Antibody variants against an HTH arsR-type domain-containing protein

The target is a bacterial HTH arsR-type domain-containing protein: MSAPRFDEVIHAPQRLRIVAMLAPVAGLDFGTVRDALEVSDSVLSKHLKVLEDAGYVKVQKTKRSGRTWTSASLTRAGRSAYEGHVAALRAIVDGAVETAAATE

The starting binder is an antibody Fv: VH: EVQLVQSGAEVKKPGSSVKVSCKASGGTLSNHAVSWVRQAPGQGLEWMGAIIVYWDTTNYAQKFQGRVTITADESTSTAYMELSSLRSEDTAVYYCARHADGPVTLDYWGQGTLVTVSS VL: NFMLTQPHSVSESPGKTVTISCTRSSGSIGDLYVQWYQQRPGSAPTTVIYEDNKRPSGVPDRFSGSIDSSSNSASLTISGLKTEDEADYYCQSQPTSSLEQVFGGGTKLTVL

Folding the sequences together gives this model.
């Protein structure tokens, strides 16, 4: 269980959608995420890079039958940050005190 | 508590199709993925495919690609699996299972639906 | 992708300890989260271990899970065996590239 902590990296609209999509699964290939979010290759790549630099997403490349396949998954840190961010949003909606924001 | 309730047993002829339903009660499917897993008599568990319900994103085992269709209806909290071009080898118990809030476990299973394919 | 291999059957006496192995065919077991399911005859599977070594609420602490990097395997250990533990046990994991759920072949546990 993660303490509430608002996360500005995750809160960006496309990055929140990426993280929310990856949360119920161990990972997904790039094309599946791109198509579901209805964004371009370049837009998705940009946001995955920001999430990867934050340590929240792992981008893996594998070679199968001579083709390179790209997939993305949440790291343990990314999953913890996402859960903390959701808890912080829930606390705001429910009118609860934002203890995570006060301790930063 | 969450329960997954599946449609009843079916007897089918070869070449036909079957559509099995899986309704969640006491919870929702919208923030989850749902897998379909079958088990032939005396055999192990075999994954067929899954859907991420909110995103309507599907993934199918290569063995079933082209024959299986998985859908969901968020308004009724119901997932569906349709298998076409049935053969006797498709006789099995078909389970739906919800992916947990954690990364990879299947936390609730339906009771199973026996589909018998016989001529 | 990869396969998970389990022994076909294991047996042991009541009160004793049994260990069921689950070996990954390619890639490192340490890169996966491993789950264990119990299936009694005529019933749907139920989770006894998730994320390698965690127990759901209601599962007795005599059920434990572990990972052994040297043999590239996961193990389910059941201590203090009871006759009600007689069931089929499946390990499961999933790759990070898809929604696929990879199951081991299953192990029939007999309590004699």

Numbering is sequential along each chain; binder residues carry a VH or VL prefix, and unprefixed residues are the target's. Every outcome comes from scoring a predicted interface, and the structures too are computed rather than measured.

The site centres on the target loop from P24 to D29. VH I52 and VL L99 lie against V25 and L28, while VH V104, VL Q94 and VL T96 gather around A26. To one side, VH CDR2 meets a helical patch containing M21; to the other, VL Y33 reaches the helix bearing R76. Each candidate is compared with the parent sequence, the best design so far.

The first candidate, VH A33K, scores below the parent sequence. The CDR1 alanine only grazes P24 and V25, and with lysine the complex cannot be placed reliably. A long, charged side chain probably fits poorly beside these nonpolar residues.

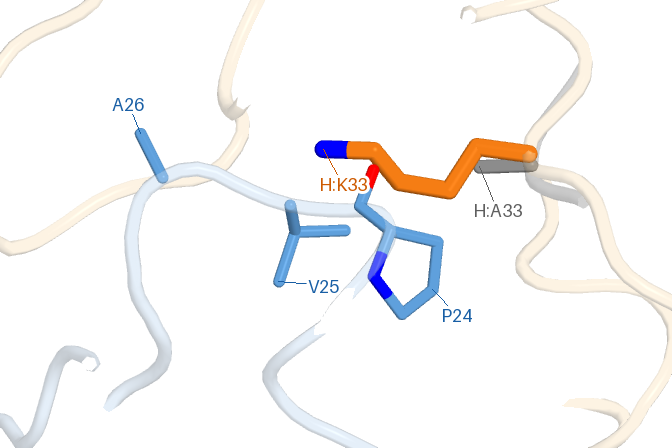
VH A33K laid onto the parent's pose near P24, V25 and A26, with the old side chain gray, the new one orange and target residues blue. Only one of the repeated predictions is pictured each time, with dashes for its possible hydrogen bonds; only those that persist from model to model count as bonds in the text.

With VH P103L, in CDR3, predicted affinity decreases. Proline rests against R79, whereas the leucine candidate has no dependable pose. The ring may help shape the loop, or leucine may simply offer little to a charged surface.

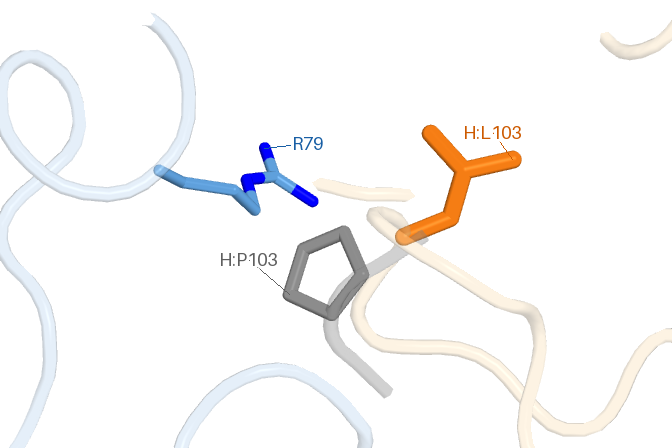
VH P103L beside target R79.

VH W55F scores above the parent sequence and is carried forward. The CDR2 tryptophan lies against R17, M21 and L37; phenylalanine keeps all three and adds A20, although VH P103 loses its packing against R79. The smaller ring appears to settle better into this largely hydrophobic patch.

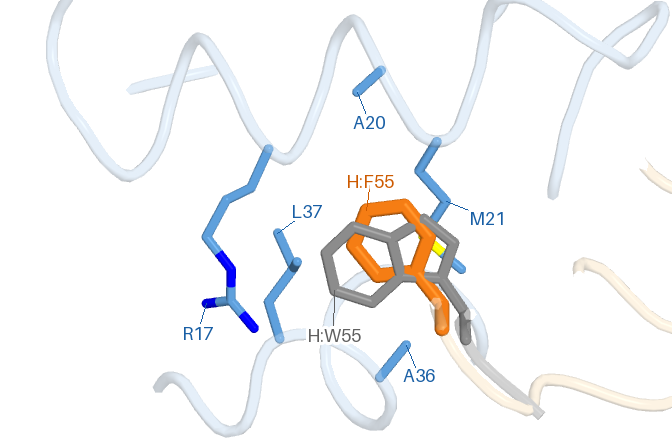
VH W55F with target R17, A20, M21, A36 and L37.

Predicted affinity decreases with VL L32D, in CDR1. Neither leucine nor aspartate touches the target consistently, so the contacts do not explain the drop.

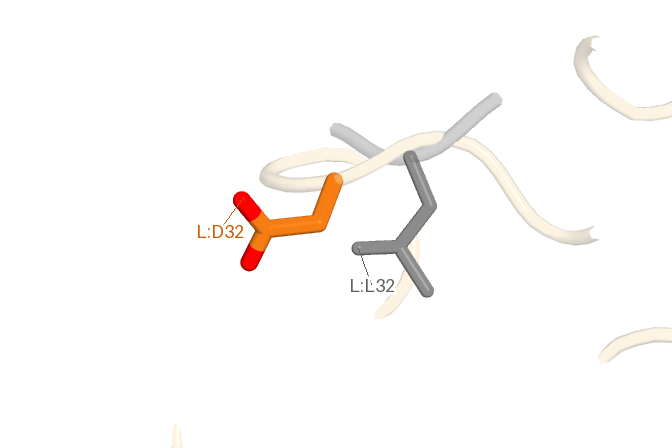
VL L32D, with no target residue close enough to be drawn.

VH H99L scores about level with the parent sequence, which stays in place. The CDR3 histidine hydrogen-bonds to the backbone of P24. Leucine cannot make that bond and only brushes P24, and VH F55 also loses R17. The hydrogen bond seems dispensable in this background.

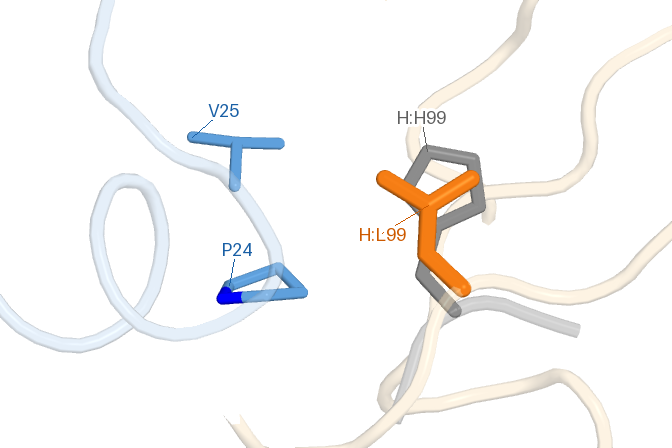
VH H99L near target P24 and V25.

VL S98Y scores far below the parent sequence. The CDR3 serine makes only glancing contact with G27, and the tyrosine candidate yields no trustworthy pose. A large ring may have too little room where the two loops approach each other.

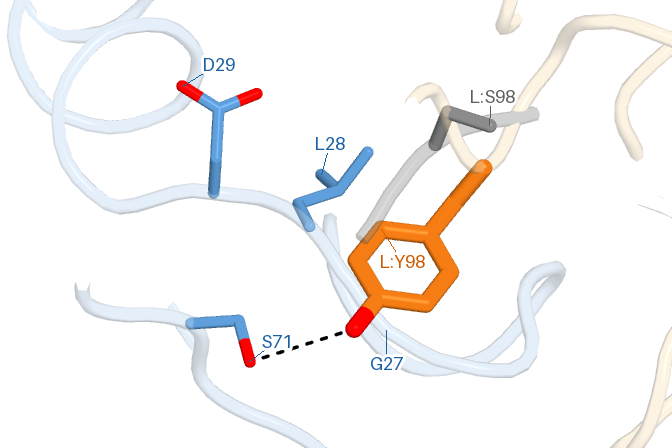
VL S98Y with target G27, L28, D29 and S71.

For VL Q94L, in the same CDR, predicted affinity decreases sharply. Glutamine sits against A26, but with leucine the binding mode is uncertain. Since leucine could also offer nonpolar contact, the shape or polar amide of glutamine probably matters, perhaps in supporting its own loop.

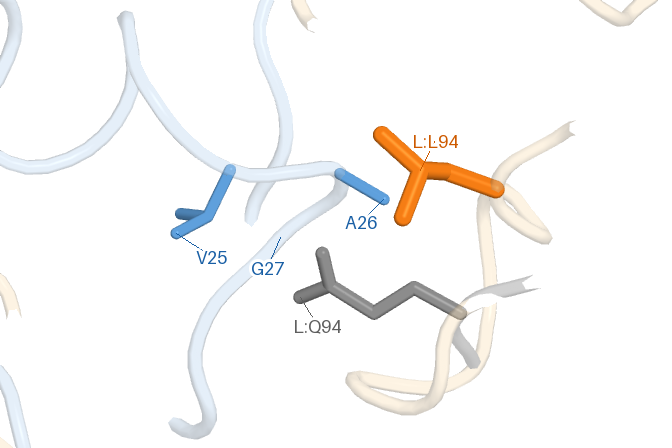
VL Q94L near target V25, A26 and G27.

The VH F55R candidate scores far below the parent sequence. Phenylalanine covers R17, A20, M21 and L37, while arginine gives no reliable arrangement. The likely cost is twofold: the patch loses its aromatic partner, and a positive charge arrives next to R17.

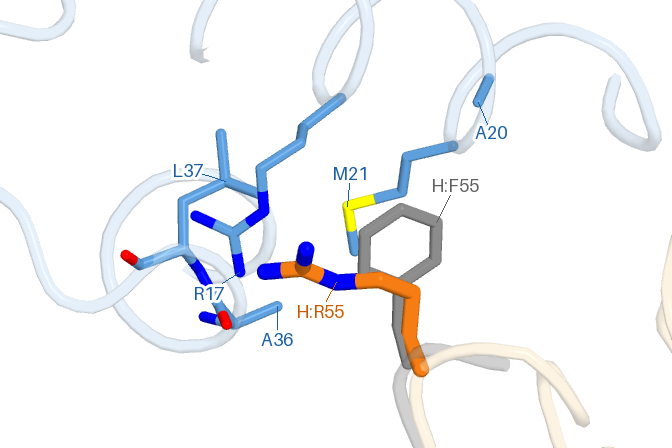
VH F55R laid onto the parent's pose, with target R17, A20, M21, A36 and L37.

With VL P95D, predicted affinity increases greatly, and this candidate becomes the parent sequence. Locally little changes: the CDR3 proline skims A26 and G27, and aspartate skims only A26. The pose as a whole shifts, however. VH A33 and VH I52 now press on P24, and VH T57 moves from M21 to L28, while VH I52 gives up L28 and VH F55 gives up L37. Replacing proline may free the backbone and let the Fv reseat, so the benefit looks indirect.

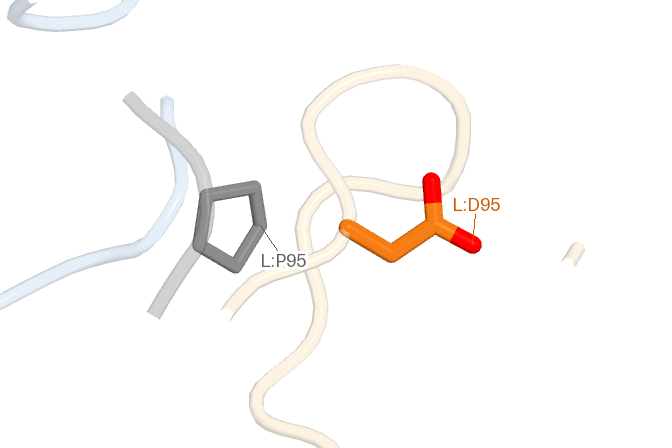
VL P95D, with the old binder laid onto the new pose and no target residue close enough to be drawn.

VH P103K scores above the parent sequence and is kept. In the shifted pose, proline hardly reaches E83, whereas lysine forms a salt bridge with it. VH V104 also gains packing against V25, and VH H99 loses packing against P24. The charge pair is the likeliest reason for the gain. Leucine could not supply one, though it was tried in a different background.

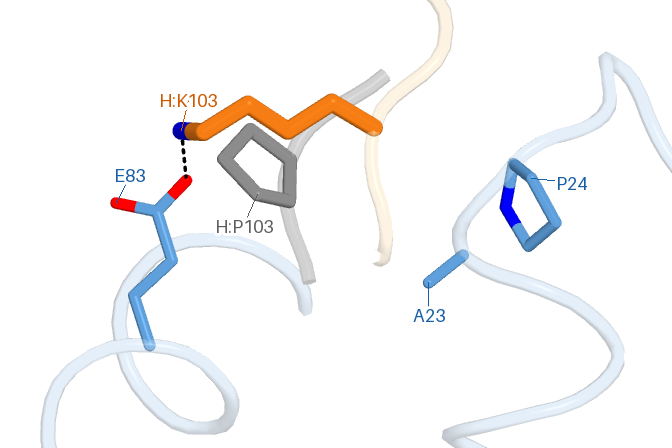
VH P103K with target A23, P24 and E83.

VL E51L leaves predicted affinity essentially unchanged and is not kept. The CDR2 glutamate sits near the similarly charged E83, which leucine only just touches. Removing that apparent repulsion brings no clear benefit, so it may cost little to begin with.

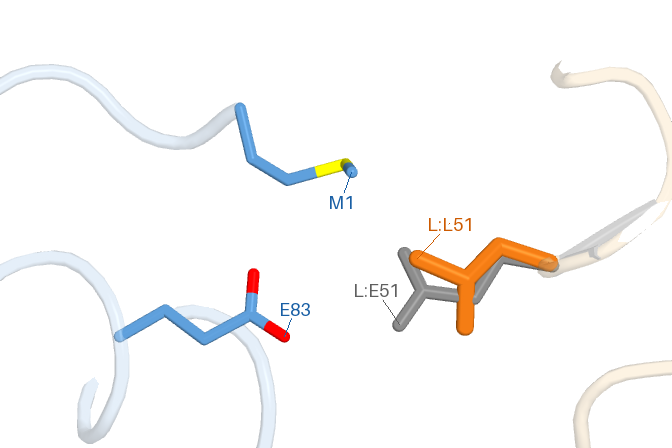
VL E51L with target M1 and E83.

VL L32D, now made in the current parent sequence, scores about the same and is set aside. Here the leucine's backbone hydrogen-bonds to R76. Aspartate merely grazes R76, and the bond from the VL G30 backbone to that arginine goes too. Meanwhile VL T96 gains packing and a hydrogen bond with K58, plus a backbone hydrogen bond to Q60. These changes may cancel, in contrast to the earlier background, where the same mutation scored lower.

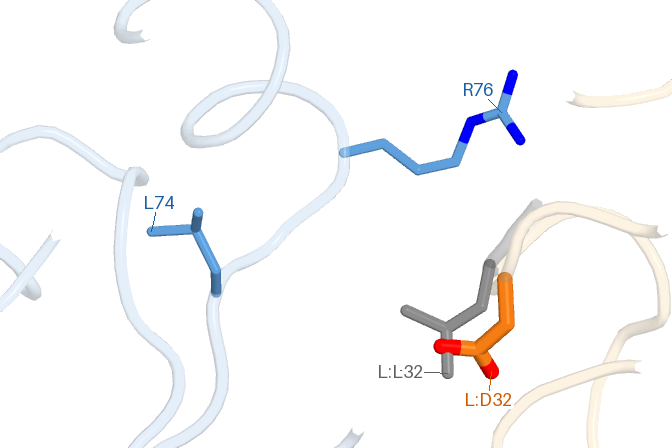
VL L32D near target L74 and R76.

Predicted affinity holds steady with VL E100M, so the glutamate stays. Both side chains at this CDR3 position make only marginal contact with A26, and a new hydrogen bond between VH Q62 and S65 brings no evident advantage.

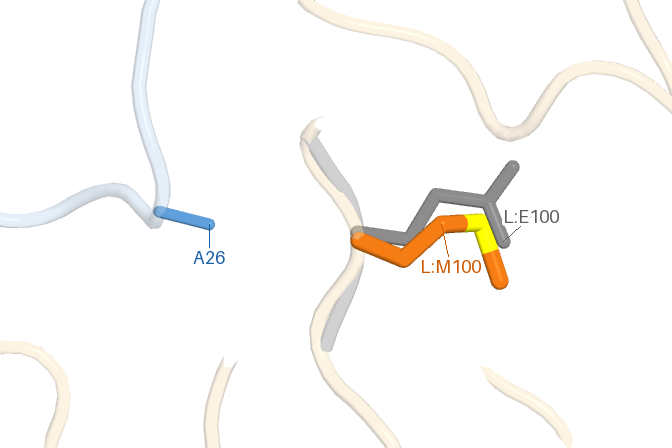
VL E100M beside target A26.

VH V104P scores on a par with the parent sequence and is not carried forward. Valine nestles against P24 and V25, while proline lightly touches A23, P24 and R79. Elsewhere, VH N59 gains a hydrogen bond to the G27 backbone, VH Q62 one to S65, and VH D101 a salt bridge with R90, but VL T96 loses its bond to Q60. The new polar contacts may offset the looser packing.

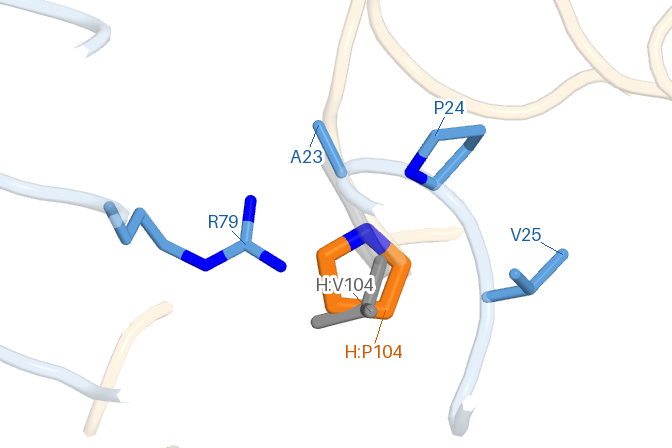
VH V104P with target A23, P24, V25 and R79.

With VH A33F, predicted affinity decreases steeply. Alanine sits against P24, and phenylalanine reaches both P24 and V25, but VH I52 loses M21, P24 and V25 while gaining only L28. The ring seems to displace a well-seated neighbour. Together with the lysine result, this suggests that the position needs to stay small.

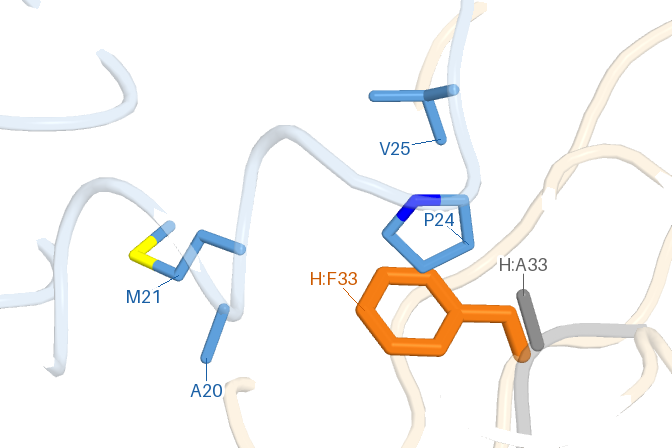
VH A33F with target A20, M21, P24 and V25.

VL L99N scores roughly level with the parent sequence and is not adopted. Leucine lies against G27, L28 and S71. Asparagine keeps the first two and exchanges the S71 contact for a hydrogen bond to D29, apparently an even trade.

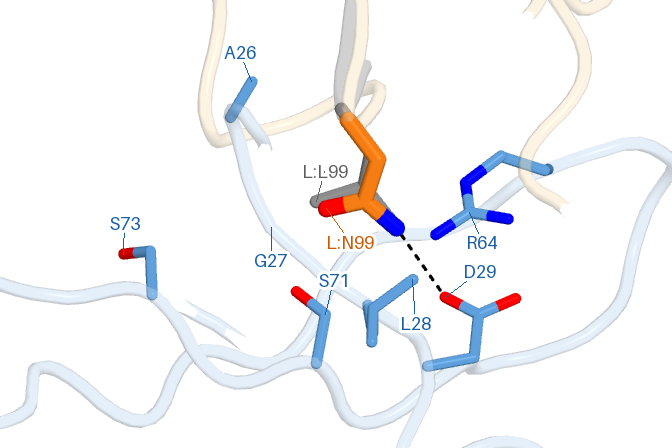
VL L99N among target residues including G27, L28, D29 and S71.

The best design carries VH W55F, VH P103K and VL P95D, scores far above the start and has a confidently predicted interface: VH: EVQLVQSGAEVKKPGSSVKVSCKASGGTLSNHAVSWVRQAPGQGLEWMGAIIVYFDTTNYAQKFQGRVTITADESTSTAYMELSSLRSEDTAVYYCARHADGKVTLDYWGQGTLVTVSS VL: NFMLTQPHSVSESPGKTVTISCTRSSGSIGDLYVQWYQQRPGSAPTTVIYEDNKRPSGVPDRFSGSIDSSSNSASLTISGLKTEDEADYYCQSQDTSSLEQVFGGGTKLTVL

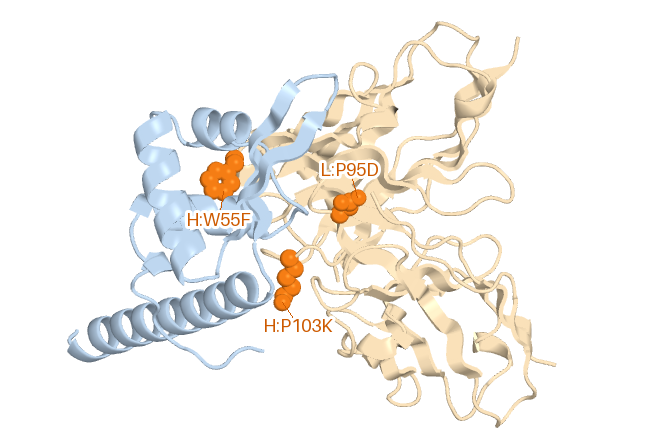
The whole final complex, with the target pale blue, the binder pale orange and the side chains that differ from the start as orange spheres.

For this target, the predictions favor close, mostly nonpolar packing around the loop from P24 to L28. That means a small residue at VH 33 beside VH I52, with VH V104 on P24 and V25, and glutamine at VL 94 against A26. VH T57, VH N59 and VL L99 cover L28. The neighbouring patch of R17, A20 and M21 prefers an aromatic ring at VH 55, phenylalanine over tryptophan.

On the charged helix, the predictions favor lysine at VH 103 opposite E83, while R76 is held by a salt bridge from VL D52, packing from VL Y33 and hydrogen bonds from the VL CDR1 backbone. Aspartate is preferred to proline at VL 95, apparently for the pose it permits. VH 99, VH 104, VL 51, VL 99 and VL 100 each tolerate the one substitution tried. The changes to avoid are large side chains at VH 33 or VL 98, arginine at VH 55, and leucine at VL 94 or VH 103.